# Side-chain changes in a minibinder against quercetin 2,3-dioxygenase

The target is a bacterial quercetin 2,3-dioxygenase.

Target sequence: MNSNTNDQKHAVPQRSVTKRVKGVATSDGAGVSLTRIIGQPMLPRLDPFLMLDFFGSDKPDEYLSGFPSHPHRGFQTVTYMLAGKMRHKDSVGNEGVIEAGGIQWMNAGKGIIHEEMPEQEEGLLQGFQLWVNLPSHEKMSPPSYQDIQPSDVPVVNSHGATVKVLAGEFDGVAGPVKTTAVAPSFFDVHLTPTEDEPSVLSINIKGIQEGFIYVYEGALTVNPESAASENTLSATELGVLSPTSTENSQLTLLAKGECKCIVVFGEPINEPIVQYGPFVMNTQQEIMEAFEAYKNGKLTL

Starting binder sequence: MDIRVSQQEIEFRGKTHIFEVLLVIEDGQVTLFALLDLNEDGYGYEPFETTFPYTSDDTLEDDVREALRDYLEEQYRRNR

This is the structural model for those sequences.
Amino acid sequence: MNSNTNDQKHAVPQRSVTKRVKGVATSDGAGVSLTRIIGQPMLPRLDPFLMLDFFGSDKPDEYLSGFPSHPHRGFQTVTYMLAGKMRHKDSVGNEGVIEAGGIQWMNAGKGIIHEEMPEQEEGLLQGFQLWVNLPSHEKMSPPSYQDIQPSDVPVVNSHGATVKVLAGEFDGVAGPVKTTAVAPSFFDVHLTPTEDEPSVLSINIKGIQEGFIYVYEGALTVNPESAASENTLSATELGVLSPTSTENSQLTLLAKGECKCIVVFGEPINEPIVQYGPFVMNTQQEIMEAFEAYKNGKLTL
Amino acid sequence: MDIRVSQQEIEFRGKTHIFEVLLVIEDGQVTLFALLDLNEDGYGYEPFETTFPYTSDDTLEDDVREALRDYLEEQYRRNR
Repeated sequence: MNSNTNDQKHAVPQRSVTKRVKGVATSDGAGVSLTRIIGQPMLPRLDPFLMLDFFGSDKPDEYLSGFPSHPHRGFQTVTYMLAGKMRHKDSVGNEGVIEAGGIQWMNAGKGIIHEEMPEQEEGLLQGFQLWVNLPSHEKMSPPSYQDIQPSDVPVVNSHGATVKVLAGEFDGVAGPVKTTAVAPSFFDVHLTPTEDEPSVLSINIKGIQEGFIYVYEGALTVNPESAASENTLSATELGVLSPTSTENSQLTLLAKGECKCIVVFGEPINEPIVQYGPFVMNTQQEIMEAFEAYKNGKLTL
Repeated sequence: MDIRVSQQEIEFRGKTHIFEVLLVIEDGQVTLFALLDLNEDGYGYEPFETTFPYTSDDTLEDDVREALRDYLEEQYRRNR
């Protein structure tokens, strides 16, 4: 008796890695050591993403100086903590502590001044900073702020995998971050294979979205049915997802050892980008307006 | 009117200074709008602006860098 009744339910395009990028060691803020992954010569941008930094050190001299107060206009900043604590303050009156597993999603909109400083004197401090662009009609919107505690982040368990859903949706489970643009997804994925079986995770991607995988521990293979060498990512490597022309696609991850990565994707904006330090707008004229507002103490008004 | 945006690194007295630079070129003049990244020396950005004659695109970067260095020299004299 033939038990094959339907084999069409697996006919979605698989996403691959089209570019593998290693981050560059640098410093930012008041001398914080970090790795810049997006926003460096090999990957200057990945629409809608403007920058990705991974900071991580157990040496206080490498992080204690923090990120003193500075302005932003025209985009969003995202801080996701893996270890340690950061205190934040901003010009809207928000203050709080981001703990391990917590995420801060700030829409700078028309303008905000903020700082992020370690809330510790020793130990491991580790996390990500991501810049997400805004479409032109939202760049001058009022700033807003989401401080998400670790306990508010849903965790989805699968055979050999754990997915923390920070933003977007995974397997019908929505993350706590609310946005009005670019429909971002942000997952922290832990793959834990057994001695006998690799860990395999499939992530369904709805819509025409651009994105990346960054491995911060271990190694994985993207689209394991493919032989392309770019599909194997190790710690400190980012893989840019292959483009798609279809409304549905699938990202398949395989790990033979323990692996930790972030998986991030969103809708491309396809608009001009003009960056002038902490200001990201669409035109040079808008940059001049941001400069004048900042010079005159009116950025946040 | 021609508007250009760039980043410049200036070595001054053993220290690297980073400027975000906006140029407005109009009527034979360059107006330079700059943000000095205060990074290790303080809070945020220090805005500054100056004007100098437009000569050619071939010399423009050198002229900008000279203006930025002149600014740093003036700040040093003021604060010594």

All structures and binding outcomes described here are computed, not measured.

## Trial 1: Y43T

When Y43T is put into the binder, predicted affinity falls sharply from that of the starting design, the first baseline. The binder's Tyr43 lies in a loop and only grazes the target's Ser69, yet the threonine variant cannot be placed reliably on the target. So faint a contact does not explain the loss, although a short, β-branched side chain may suit the loop poorly.

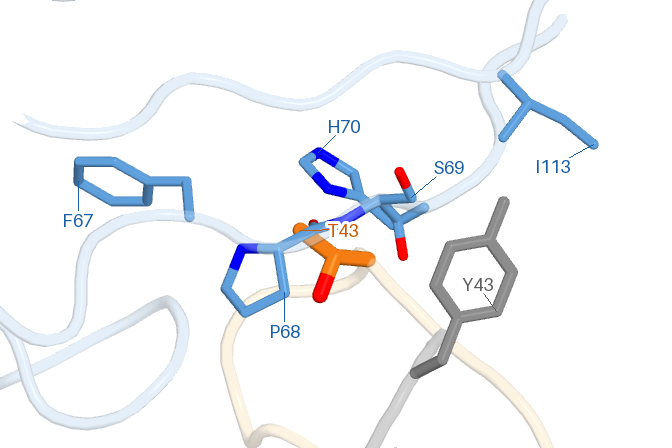
Y43T laid onto the earlier pose near the target's Pro68, Ser69 and His70, with the old side chain gray, the new one orange and target residues blue. Here and below, any dashes link polar atoms that lie close in one sampled model; the description keeps to bonds found in a majority of the models.

## Trial 2: L35E

L35E is flagged for a large predicted loss of affinity. Leu35, on the binder's third strand, rests against an aromatic cluster formed by the target's Tyr276, Phe279, Phe291 and Tyr294. With glutamate, no dependable binding arrangement emerges. The likely reason is that a carboxylate among these rings would shed water without finding a compensating charge. Leucine stays.

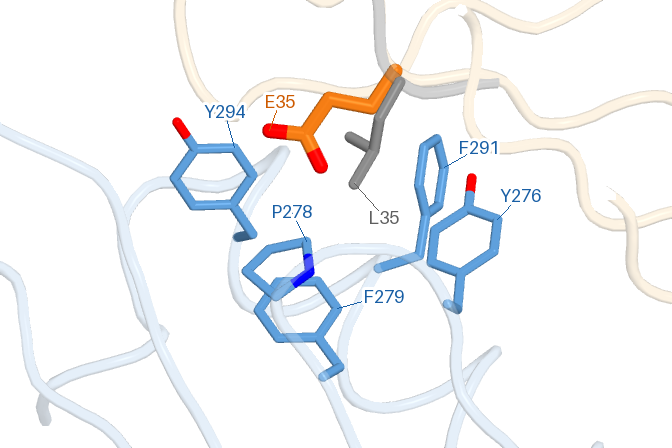
L35E laid onto the earlier pose, among the target's Tyr276, Phe279, Phe291 and Tyr294.

## Trial 3: E40I

Computationally, the binder carrying E40I binds more favorably than the baseline. This loop position makes only marginal contact with the target's Ala30, whether it holds glutamate or isoleucine, so the contacts offer little explanation. A nonpolar side chain may simply be a better neighbor for an alanine methyl group. E40I is carried forward.

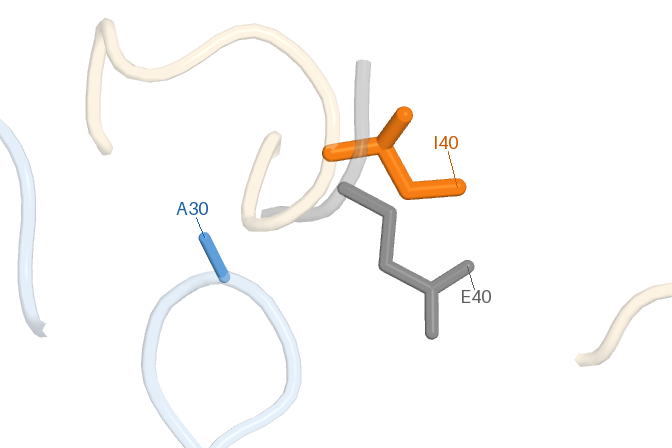
E40I beside the target's Ala30.

## Trial 4: Y43R

Versus the baseline, the Y43R variant is predicted to be the stronger binder. Arginine brushes the target's Ser69 just as tyrosine does, and no new contact accounts for the gain. Taken with the threonine result, this may mean that the loop prefers a long side chain without β-branching. The baseline is now E40I/Y43R.

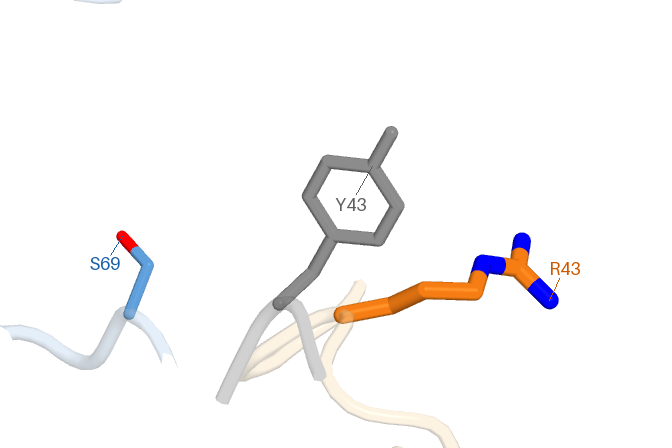
Y43R beside the target's Ser69.

## Trial 5: V5I

As far as predicted binding goes, V5I is neutral. In this baseline, Val5 on the binder's first strand lightly touches the target's Val274, Gln275 and Tyr276. Isoleucine keeps those contacts and just reaches the target's Gln284. There appears to be room for an extra carbon but little reward for it, and valine is retained.

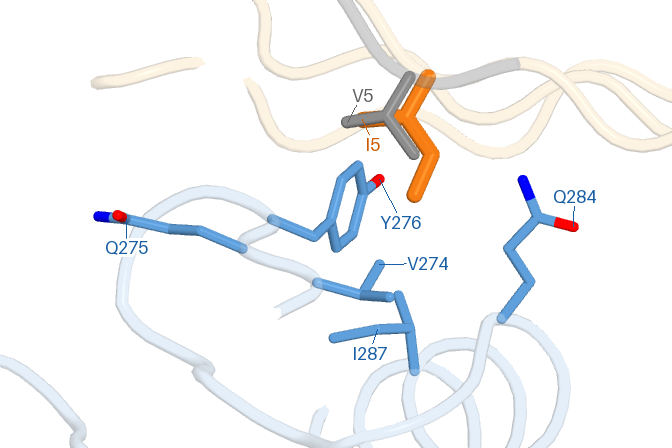
V5I near the target's Val274, Gln275, Tyr276 and Gln284.

## Trial 6: E49R

The prediction for E49R is that binding goes down. Glu49, on the binder's fourth strand, lies against the target's Phe291 and forms a salt bridge with its Lys295, while sitting close to its similarly charged Glu292. Arginine keeps the Phe291 contact and reverses the electrostatics, pairing with Glu292 but approaching the positive Lys295.

A backbone hydrogen bond from the binder's Leu35 to the target's Tyr276 also disappears. Exchanging salt-bridge partners thus leaves a repulsion in place and may disturb the neighboring strand. Glu49 stays.

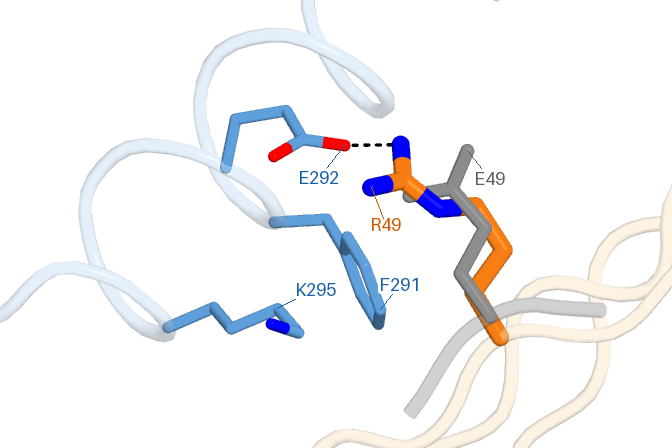
E49R with the target's Phe291, Glu292 and Lys295.

## Trial 7: V5A

When V5A is introduced, predicted affinity falls. Alanine has no persistent contact with the target, whereas valine reaches the target's Val274, Gln275 and Tyr276. Those light contacts may matter, or valine's greater preference for β-strands may help hold the binder's shape. Either reading fits the tolerance for isoleucine. The baseline is unchanged.

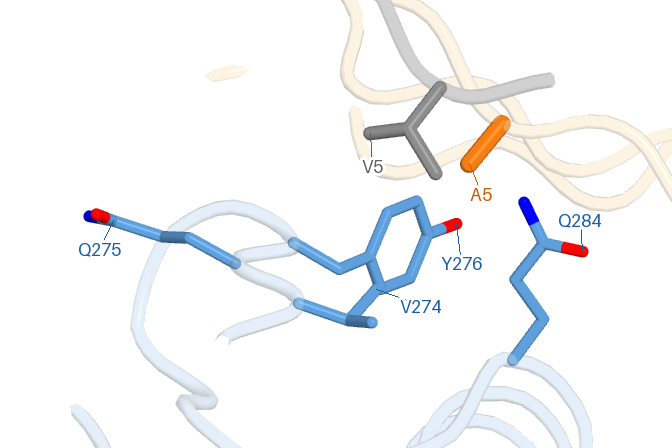
V5A near the target's Val274, Gln275, Tyr276 and Gln284.

## Trial 8: I40E

I40E is flagged for a steep drop in computed affinity. In the current baseline, the binder's Ile40 sits against the target's Ala30, while the restored glutamate only skims Gly29 and Ala30. This reversal, made with Arg43 present in the binder, agrees with trial 3 and suggests that this target loop favors a nonpolar partner. Ile40 is kept.

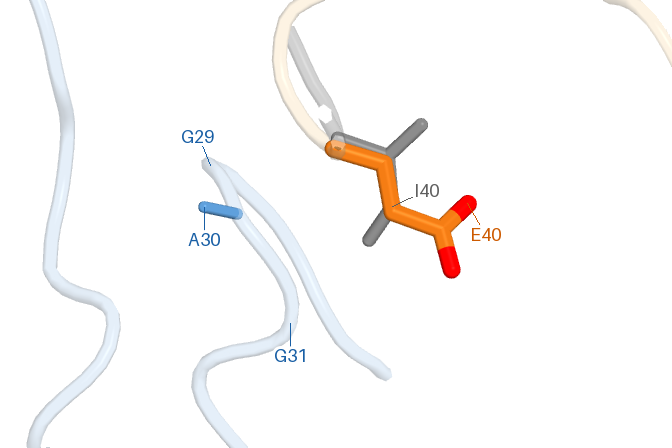
I40E beside the target's Gly29, Ala30 and Gly31.

## Trial 9: F33K

Computationally, the binder carrying F33K binds far more favorably than the baseline. Phe33, on the binder's third strand, makes a backbone hydrogen bond to the target's Tyr276 and lies against its Met288 and Phe291. Lysine preserves all of this and adds a salt bridge to the target's Glu292. Its methylene chain plausibly stands in for the ring while its amino group reaches the charge.

The binder's first strand also gains packing, with Ile3 meeting the target's Gln285 and Met288, and Val5 meeting the target's Val274. The salt bridge may therefore be only part of the benefit. The baseline becomes F33K/E40I/Y43R.

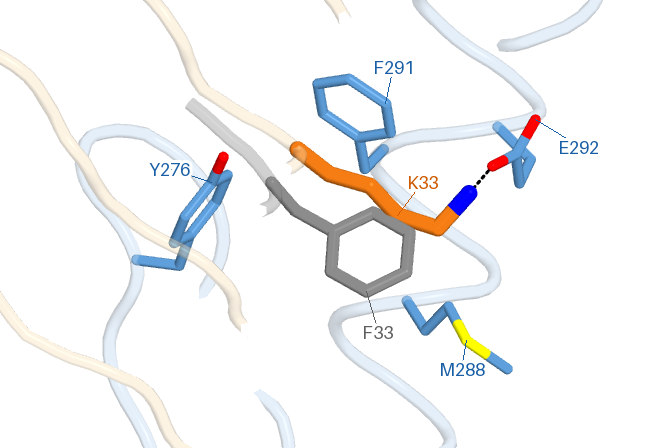
F33K with the target's Tyr276, Met288, Phe291 and Glu292.

## Trial 10: V5F

Versus the baseline, the V5F variant is expected to be much the weaker binder. The binder's Val5 now nestles against the target's Val274, Tyr276 and Gln284, and phenylalanine extends that reach to Ile287. However, the binder's Leu22 loses its own contact with Ile287, its Ile3 leaves the target's Gln285, and its Glu20 loses a hydrogen bond to the backbone of the target's Gly277. The ring probably crowds a site sized for valine or isoleucine, and it is not kept.

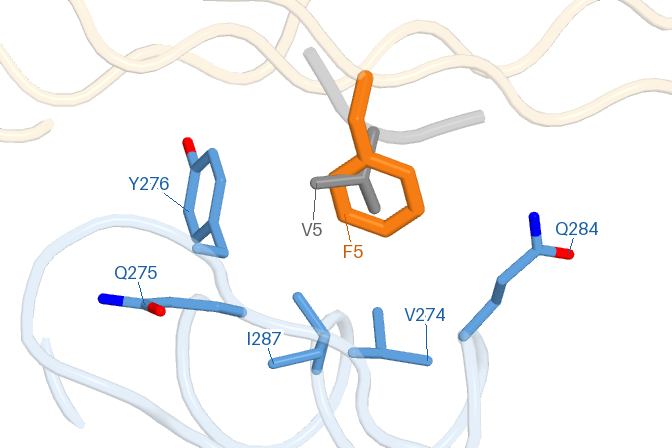
V5F among the target's Val274, Tyr276, Gln284 and Ile287.

## Trial 11: N39Y

For modelled binding, N39Y is detrimental. The binder's loop residue Asn39 contacts the target's Gly29. Tyrosine also covers the target's Ala30, Pro68 and His70, and hydrogen-bonds to that histidine. Although the binder's Leu35 and Tyr45 gain contacts too, its Ile40 comes off Ala30 and its Asp37 approaches the target's Asp28. The lost packing and the charge repulsion may outweigh the larger footprint. Asn39 remains.

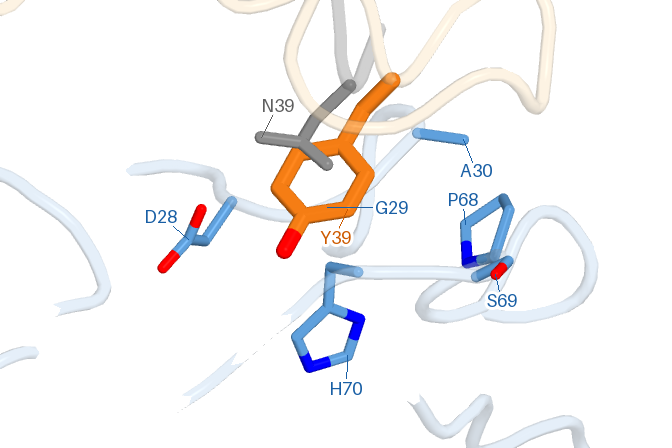
N39Y near the target's Asp28, Gly29, Ala30, Pro68 and His70.

## Trial 12: I40G

The call for I40G is that predicted binding is down. Glycine gives up isoleucine's contact with the target's Ala30 and only brushes Thr26 and Asp28. Some packing appears elsewhere, including the binder's Asn39 against Ala30, but its Lys33 leaves the target's Met288 and its Tyr45 no longer rests on the target's Pro71 and Tyr294. Isoleucine, which is retained, may help position the loop and its neighbors in a way that flexible glycine cannot.

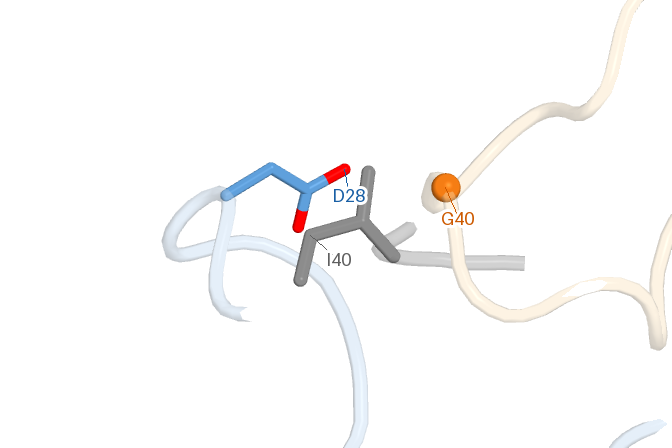
I40G near the target's Asp28, with the old binder laid onto the new pose.

## Trial 13: F48N

When F48N is put into the binder, predicted affinity falls steeply. Phe48, on the fourth strand, scarcely reaches the target's Phe291, and asparagine makes no lasting contact. The binder shifts: its Leu22 and Ala34 gain packing, but its Glu20 loses a backbone hydrogen bond to the target's Tyr276 and contact with Gly277. The ring's direct contact seems too small to explain this, so it may instead support the binder's own fold. Phe48 stays.

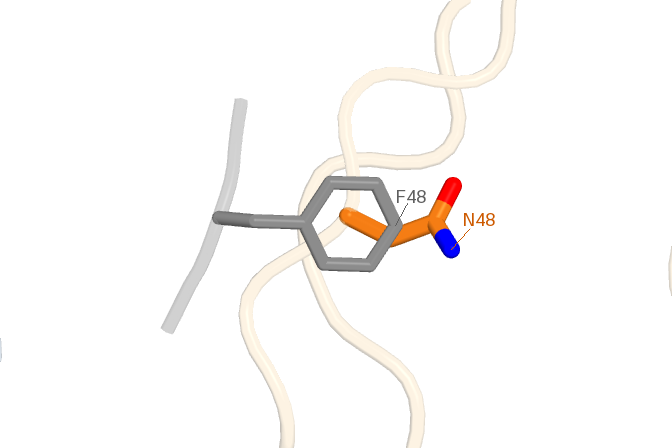
F48N, with no target residue close enough to be drawn.

## Trial 14: L35F

L35F is flagged for a predicted loss of affinity. Phenylalanine keeps leucine's packing against the target's Tyr276, Phe291 and Tyr294 and adds Pro278 and Phe279, but this position's backbone hydrogen bond to Tyr276 is lost. Elsewhere, some contacts form while others break, including that of the binder's Ile40 with the target's Ala30. Together with L35E, this suggests that the aromatic cluster selects for size as well as nonpolar character. Leu35 is kept.

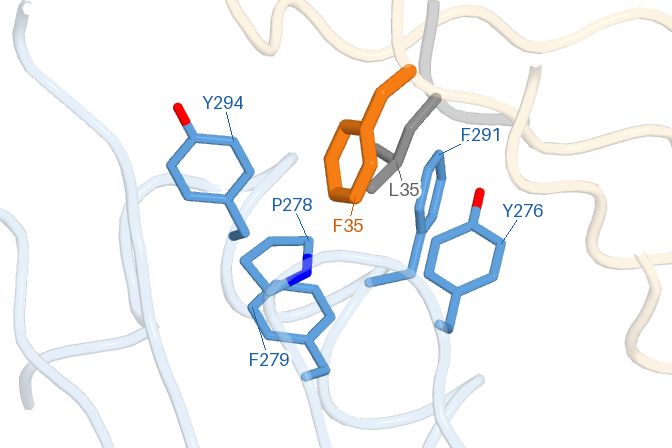
L35F among the target's Tyr276, Pro278, Phe279, Phe291 and Tyr294.

## Trial 15: Y45D

Computationally, the binder carrying Y45D binds far less favorably than the baseline. Tyr45, on the binder's fourth strand, spans the target's Pro71, Pro278 and Tyr294 and makes a backbone hydrogen bond to Tyr294. Aspartate holds none of these contacts. The binder moves, and its Glu20 loses the backbone hydrogen bond to the target's Tyr276, while new bonds form through its Leu38 and Ile40. A short, charged group apparently cannot replace a broad ring on this surface. The baseline stands.

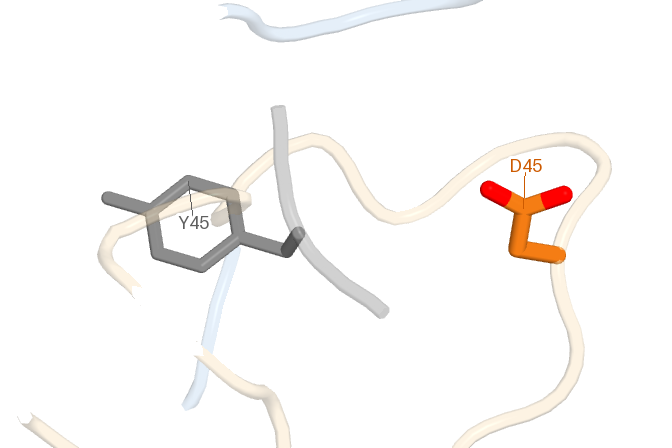
Y45D, with the old binder laid onto the new pose and no target residue close enough to be drawn.

## Trial 16: I3A

Versus the baseline, the I3A variant is predicted to bind about equally well. Ile3, on the binder's first strand, contacts the target's Gln284, Gln285 and Met288. Alanine keeps only Gln284, which the binder's Val5 now leaves. The binder's Met1, however, settles against the same patch that isoleucine covered and may compensate. The mutation is not carried forward.

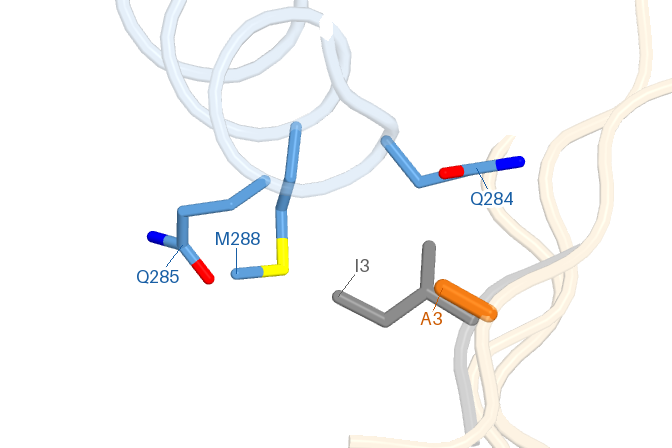
I3A beside the target's Gln284, Gln285 and Met288.

## What the target wants from a binder

The best design is F33K/E40I/Y43R, which has a confidently modelled interface and is predicted to bind far better than the starting design.

Final sequence: MDIRVSQQEIEFRGKTHIFEVLLVIEDGQVTLKALLDLNIDGRGYEPFETTFPYTSDDTLEDDVREALRDYLEEQYRRNR

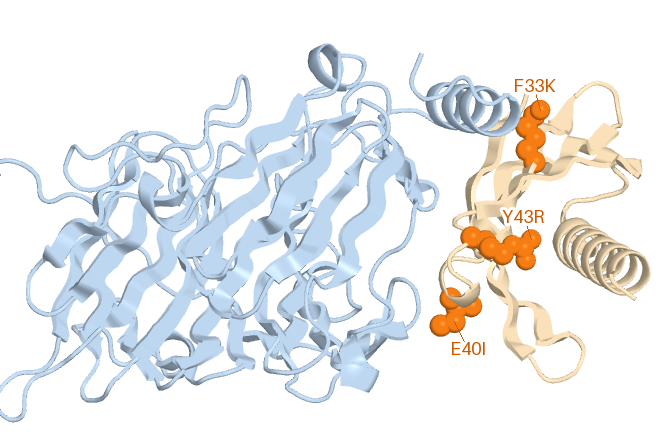
The whole final complex, with the target pale blue, the binder pale orange and the side chains changed by F33K/E40I/Y43R as orange spheres.

The predictions favor a binder whose strands make backbone hydrogen bonds to the target's Tyr276, here through Glu20, Lys33 and Leu35, and cover the nonpolar surface nearby. On the binder, they favor leucine at position 35 for the aromatic cluster, tyrosine at 45 for the target's prolines and Tyr294, and valine or isoleucine at 5. Lysine at 33 combines packing with a salt bridge to the target's Glu292.

Around this center, the preferred binder residues are Asn39, Ile40, Arg43, Phe48 and Glu49, although direct contacts do not explain Arg43 or Phe48. Position 3 tolerates alanine, at least with Met1 nearby.

The predictions disfavor acidic side chains at binder positions 35, 40 and 45, charge reversal at 49, and the smaller residues tried at 5, 40, 43 and 48. They also disfavor new aromatic rings at 5, 35 and 39, each of which touches more of the target but displaces interactions already in place.